The target is an outer membrane beta-barrel domain protein from Campylobacter.

Target sequence: MANIAKFGFKTLVATALLSSVAQANFLDNTYVGVEGAILSTNIDASDGWRTDDPSDVIGELSLKFGKDFDIYRVWTGYSYKMESSDKSGVNDSNYSNNEIKFQSHNIILGAGYTPSINDSFKALIGAYAGVAITKGESIDTANNGSTEKVGDTKTGGIFGLKLGGIYAINDSNEIEFGLKSDYTSTGLEGYKNRMDYGAYLGYNYKF

Starting minibinder sequence: SEEERAMLTFFLRFISFRISVLEEVLEELEEELEEIQKDHDHDDDEEEELKANIATVKIMLTVFRSWRAGIIASLQ

Predicted structure:
Amino acid sequence: MANIAKFGFKTLVATALLSSVAQANFLDNTYVGVEGAILSTNIDASDGWRTDDPSDVIGELSLKFGKDFDIYRVWTGYSYKMESSDKSGVNDSNYSNNEIKFQSHNIILGAGYTPSINDSFKALIGAYAGVAITKGESIDTANNGSTEKVGDTKTGGIFGLKLGGIYAINDSNEIEFGLKSDYTSTGLEGYKNRMDYGAYLGYNYKF
Amino acid sequence: SEEERAMLTFFLRFISFRISVLEEVLEELEEELEEIQKDHDHDDDEEEELKANIATVKIMLTVFRSWRAGIIASLQ
């Protein structure tokens, strides 16, 4: 994992640097896009407090801009993963349940291979990495109904993969869609490992 | 064109804001790494994860600063 990610990032950096320095007009080969996704989110509960790992289905909204070099792309994404919520039993007889909530803001840099399938359609096989700023809240309800709430916000890493397609409506307008999966190391005590996967749909405007 | 200049100006402000955020993140991560390295009982996996995150942020900053320079050049 680490060696492949390091190699991909070095190639990504070289390509992105060449794209900005060598161009007479930055808008050449540039696109901007918006993306929505529906994700199954799953977080490992590692401290033994909950009976079940947190899971939910959430939305993600993203803004992207990047460079299109025909057979490959480099992009940055700025996304918000909407608040998840999950209730579970507690491994302590004095408590009736725990509710855990997560939301995150992510900044990523991605690269992808985009071979043409036909004149209007390209595949996309991509990877991305970046940072996630994750806010977590844990709410315990005691047997008498009283609540105890703990919250924290931590910065961690995110790494993900995309497998999809890009349909060219015309020279400037594209629909992008597919599947994505990512892993976030949240930095939150007891809930460090987050896995998200789902389907995405987006629109890109090419300059 | 006027539309192109407006879009380049928007991208410039957007990328500059993201550079600022990542610079703050990098500072925090580097401080955290320094503190962990002083602790003789620290978790090696935690240190390696932190180093990987720092490397990722540095790569992102390098790319974003290069893109910012390209945007500025295009506005002149």

Nothing was measured in the lab; every structure and outcome here is a computed prediction.

## Design 1: L22A, V57I

Relative to the starting sequence, L22A with V57I was predicted to bind worse. On the binder's first helix, alanine gave up a faint contact with target I107 and V131; on the second, I57 settled against V131. That gain apparently did not offset the losses, which included binder W67 leaving target T76.

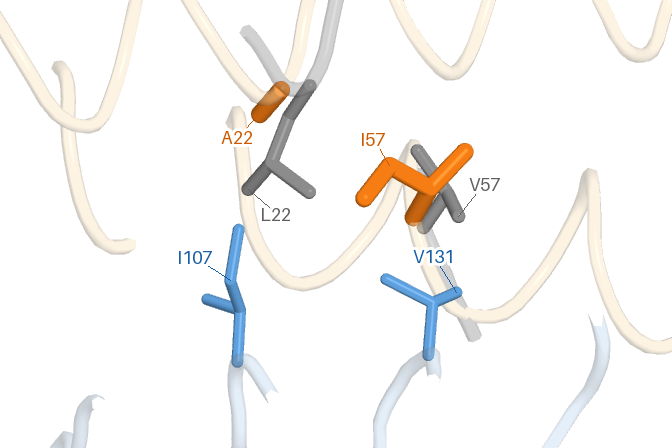
V57I and L22A near target I107 and V131, with old side chains gray, new ones orange and target residues blue. Here and below, any dashes link polar atoms that lie close in one sampled model; the discussion ignores those that don't recur across predictions.

## Design 2: L8F, I71L, S74K

The prediction for L8F, I71L and S74K was severely impaired binding. Binder position 8 traded target F26 for F207, position 74 lost its hydrogen bond to the F26 backbone, and the binder shifted, although its L71 still met F26. A disturbed grip around that loop residue may have been responsible.

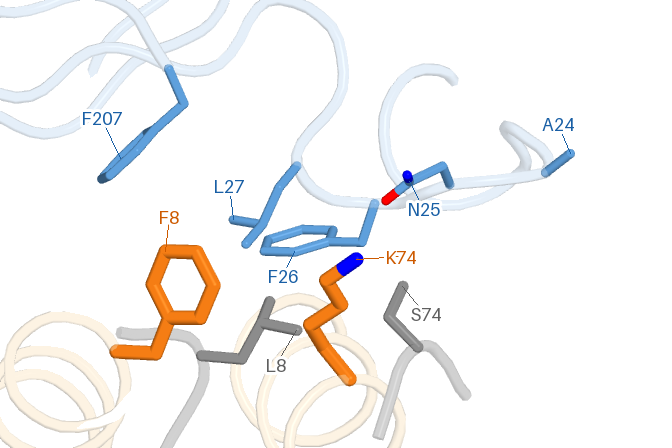
L8F and S74K with target A24 to L27 and F207.

## Design 3: M7K, I15A, R18Y, V57I

M7K, I15A, R18Y and V57I made a much looser binder in the model. It could not be placed reliably, so there were no new contacts to interpret. Binder M7 had rested on target F207, where a charged lysine would plausibly fit poorly.

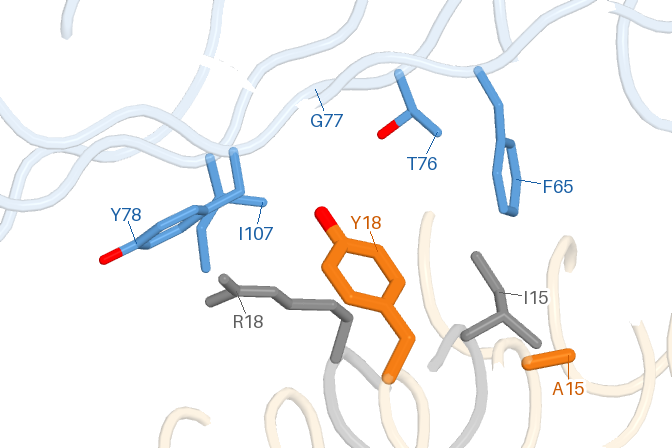
R18Y and I15A with target F65, T76, Y78 and I107.

## Design 4: T56Q, T62I, F64Y

Against the starting sequence, T56Q, T62I and F64Y gave weaker predicted binding. Binder Y64 added a hydrogen bond to target T76, but Q56 kept only target G130, losing F9 and A129. A long polar side chain may have suited that patch less than compact threonine.

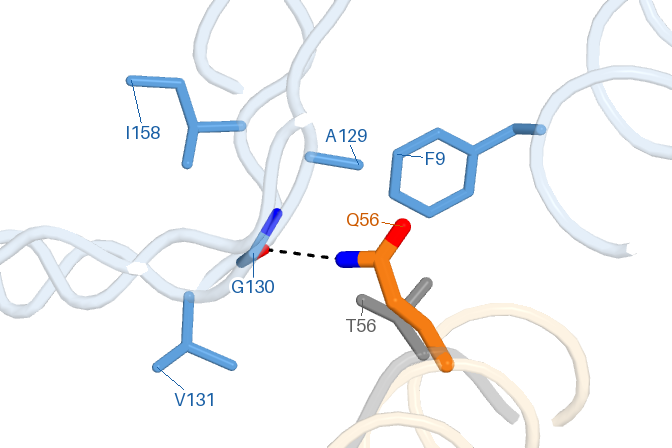
T56Q with target F9, A129 and G130.

## Design 5: L29F, V57S

With L29F and V57S included, the binder was expected to outbind the starting sequence, and it replaced it as the parent sequence. Binder L29 had made no lasting contact, whereas F29 lay across target V131, T155 and G156. Glycine leaves room on a strand for a flat ring, which probably helped. Binder S57 only grazed V131, as valine had, though neither mutation was tested alone.

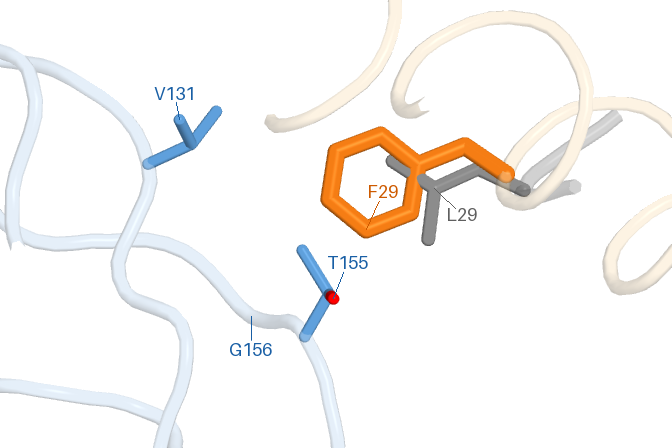
L29F with target V131, T155 and G156.

## Design 6: E4L, E48Q, M60F, F64Y

Relative to the parent sequence, E4L, E48Q, M60F and F64Y were predicted to bind far worse. No dependable placement emerged. Binder M60 had fitted against target I107, I108, L109 and G130, and a rigid ring may have been unable to follow that surface as flexible methionine did.

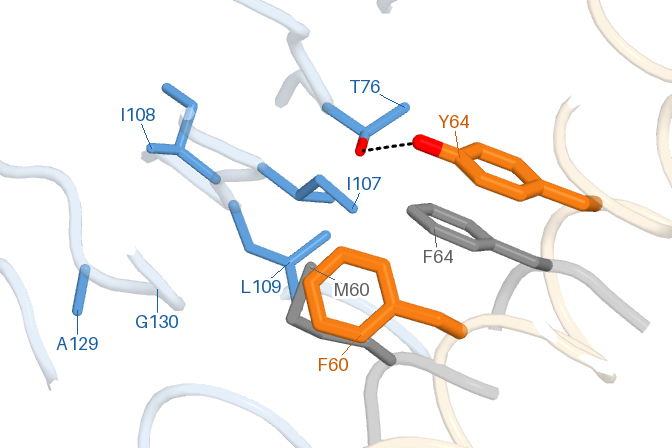
M60F and F64Y with target T76, I107 to L109 and G130.

## Design 7: V21W, E46F, M60Q, S66K

Modelling V21W, E46F, M60Q and S66K indicated greatly impaired binding. Again the binder's position was too uncertain to supply an explanation. Glutamine put a polar amide where binder M60 had met a greasy patch, but the bulk of W21 near target I107 was another suspect.

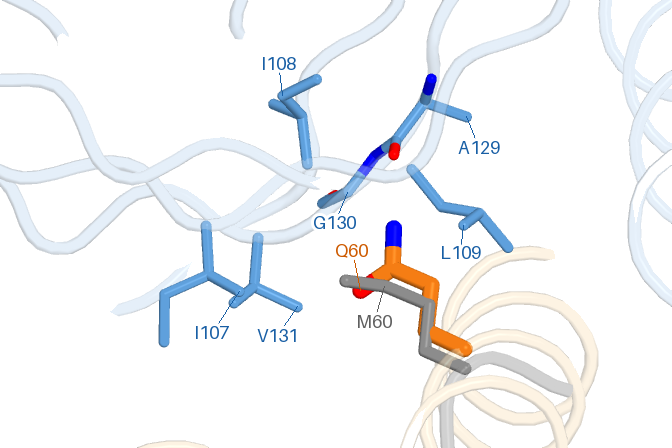
M60Q, laid onto the parent's pose, with target I107 to L109 and A129 to V131.

## Design 8: R18F, F64Y, S74D

R18F, F64Y and S74D made a tighter binder by prediction, and all were carried forward. Binder F18 gave up arginine's hydrogen bond to the target G77 backbone but covered T76, G77, Y78 and I107, another ring over a glycine. Binder Y64 hydrogen-bonded to target T76, while D74 kept the bond to the target F26 backbone and added contact with N25. F64Y had also appeared in two poorer designs, so its own contribution remained unclear.

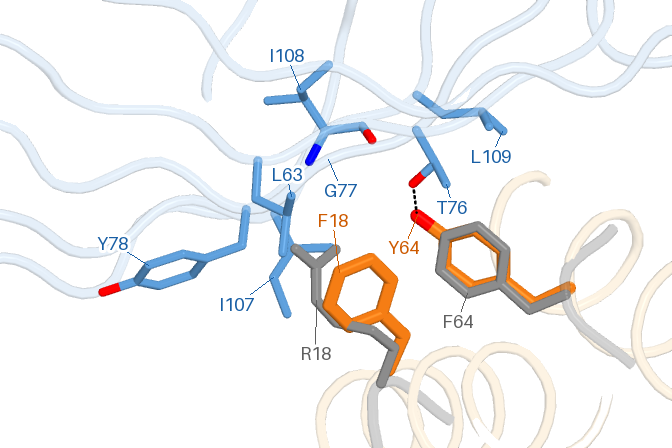
R18F and F64Y with target T76 to Y78 and I107 to L109.

## Design 9: E4P, N53I, I71Q

Set against the parent sequence, E4P, N53I and I71Q gave much weaker computed binding. Binder I53 gained on target G157 and Q71 stayed against target F26, but P4 nearly let go of target L27, and binder F11 lost both L27 and F207. Proline may have disturbed the start of the first helix, and glutamine may have been too polar a partner for F26.

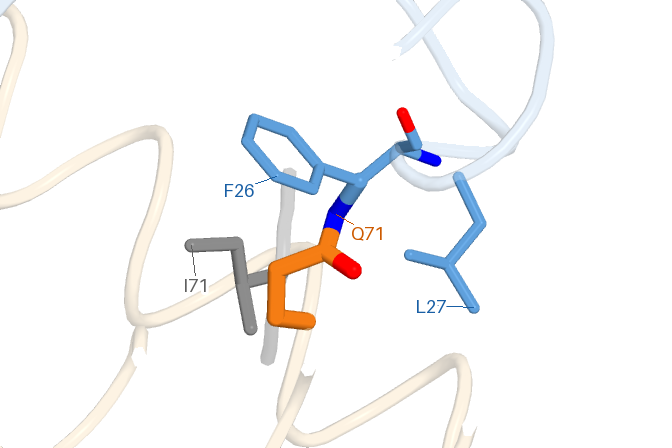
I71Q with target F26 and L27.

## Design 10: F11L, E49D, I71D, D74K

Carrying F11L, E49D, I71D and D74K, the binder was expected to underperform the parent sequence. Its L11 retained only target F65, and D49 exchanged hydrogen bonds to target Y183 and S185 for a salt bridge with K10. Binder D71 scarcely reached target F26, and K74 lost the backbone hydrogen bond there. Loosening at this loop was again a plausible cause.

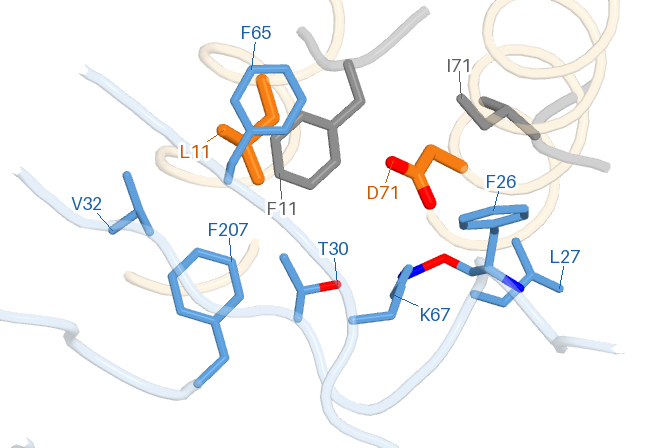
F11L and I71D with target F26, L27, T30, F65 and F207.

## Design 11: F29V, E49R, S66T

Compared with the parent sequence, F29V, E49R and S66T were predicted to bind far worse. Binder V29 merely brushed target T155, abandoning the patch the ring had covered. Binder R49 bonded to the T155 backbone instead of target Y183 and S185. Either change could have outweighed the new contact between binder T66 and target V21.

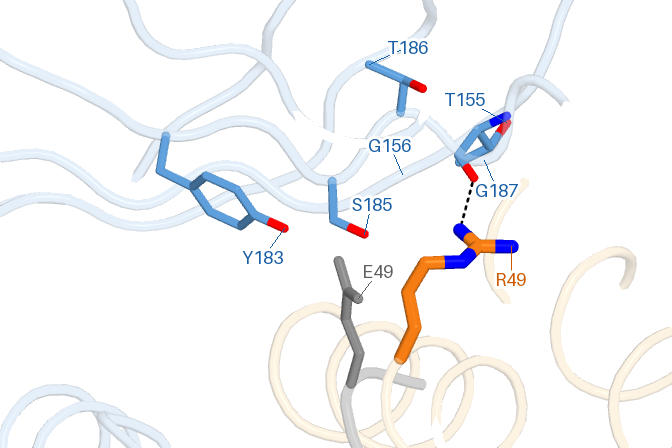
E49R with target T155, Y183 and S185.

## Design 12: E4K, F11L, F14M, V25A

For E4K, F11L, F14M and V25A, the model indicated improved binding, and this became the parent sequence. Binder K4 and M14 preserved the contacts with target L27 and with L63 and F65, respectively. Binder L11 kept only F65, and A25 drew back from target V131 and T155. A hydrogen bond appeared between binder E28 and T155, perhaps given room by alanine, but with so much packing lost, the contacts did not really explain the gain.

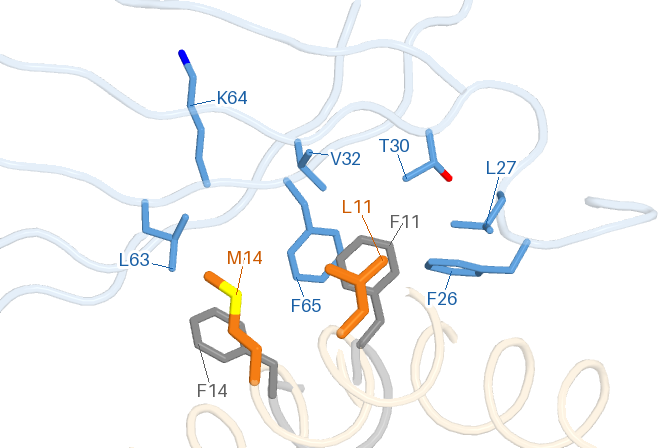
F11L and F14M with target L27, T30, L63 and F65.

## Design 13: A25V, A52I, N53M, D74E

A25V, A52I, N53M and D74E left the modelled binder neither appreciably tighter nor looser, and were not kept. Binder V25 regained target V131 and T155, I52 and M53 reached target F159, and E74 added a hydrogen bond to the target L27 backbone. Why these additions brought no benefit was not apparent.

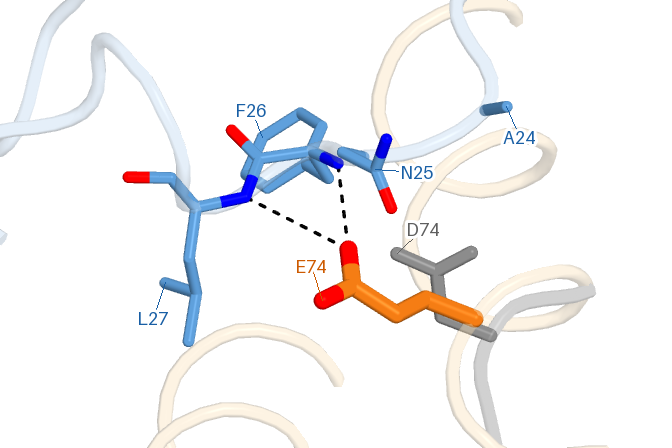
D74E with target A24 to L27.

## Design 14: D45E, G70L, I71M

Beside the parent sequence, D45E, G70L and I71M were roughly equivalent in predicted binding, so the parent stood. Binder L70 spread onto target S20, V21 and F26, while binder E45 stayed clear of the interface. Binder M71 held F26 as isoleucine had, suggesting that another hydrophobic side chain could serve there.

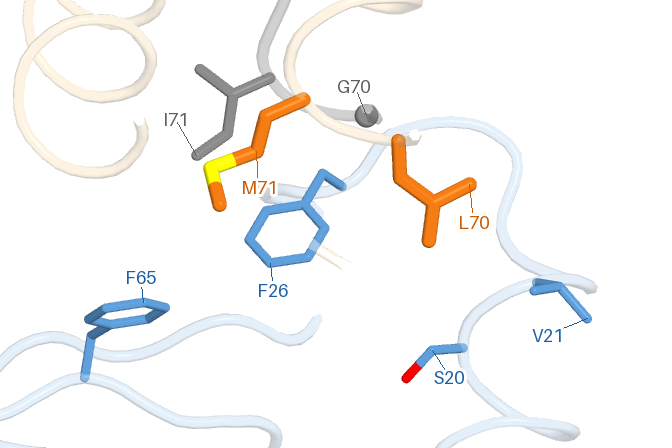
G70L and I71M with target S20, V21, F26 and F65.

## Design 15: L22A, E46I, A55S, T56V

With L22A, E46I, A55S and T56V, the binder was expected to track the parent sequence closely, and none was retained. Binder A22 lost target I107 and V131, and I46 lost the salt bridge to target K192. Binder V56, similar in shape to threonine, kept target A129 and added G130. The losses were either minor or offset.

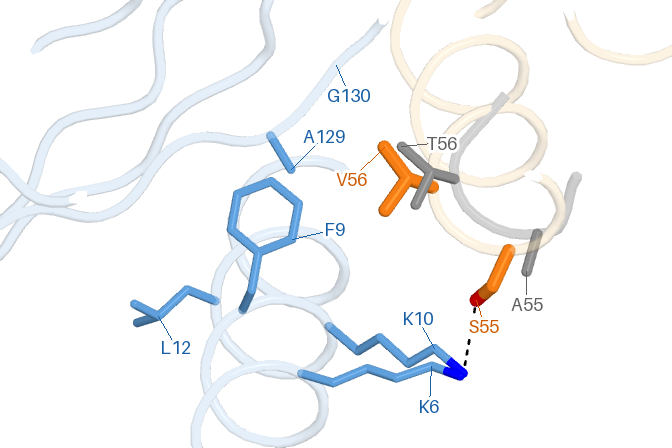
T56V and A55S with target K10, A129 and G130.

## Design 16: A55F, G70S

Relative to the parent sequence, A55F with G70S was predicted to bind about the same, and was set aside. Binder F55 found no stable partner, and S70 only skimmed target Q23 and F26, consistent with both lying at the interface's margin.

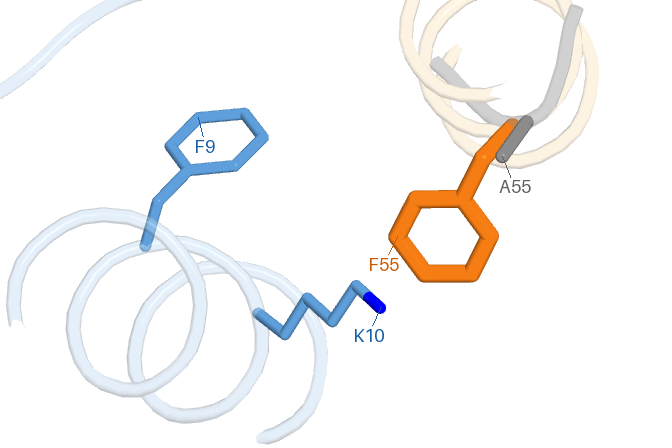
A55F with target F9 and K10.

## The resulting binder

Design 12 was the best overall, with a confidently modelled interface and far better predicted binding than the start. It carried E4K, F11L, F14M, R18F, V25A, L29F, V57S, F64Y and S74D.

Final sequence: SEEKRAMLTFLLRMISFFISVLEEALEEFEEELEEIQKDHDHDDDEEEELKANIATSKIMLTVYRSWRAGIIADLQ

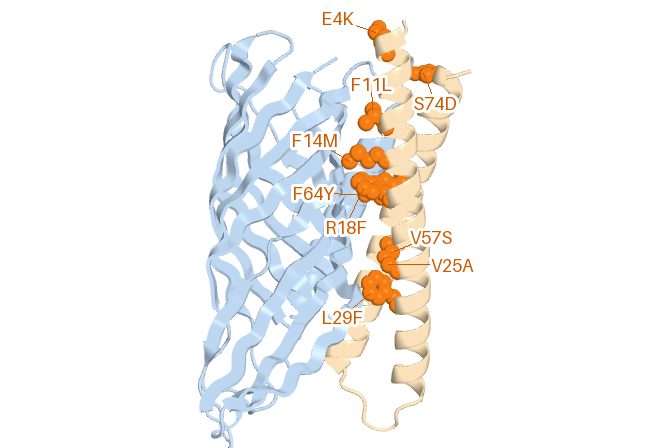
The final complex, target pale blue and binder pale orange, with side chains that differ from the start as orange spheres.

## What the target wants

The predictions favored two helices presenting a mostly hydrophobic face to the target's strands. That face included phenylalanines at binder positions 18 and 29, over target G77 and G156, flexible methionine at 60 against target I107 to L109, and compact threonine or valine at 56. Polar groups fitted where they met target hydroxyls: binder Y64 with T76, E28 with T155, and E49 with Y183 and S185.

Around target F26, the predictions favored binder L8, W67, isoleucine or methionine at 71, and aspartate or glutamate at 74 bonding to the loop backbone. Leucine and methionine sufficed at binder positions 11 and 14, against target F65.

They disfavored binders with polar residues at 71, lysine at 74, proline at 4, glutamine at 56, valine at 29, or the tested replacements of M60 and E49, though each came with other mutations and none could be blamed alone. Extra contacts at the margins brought no clear predicted gain.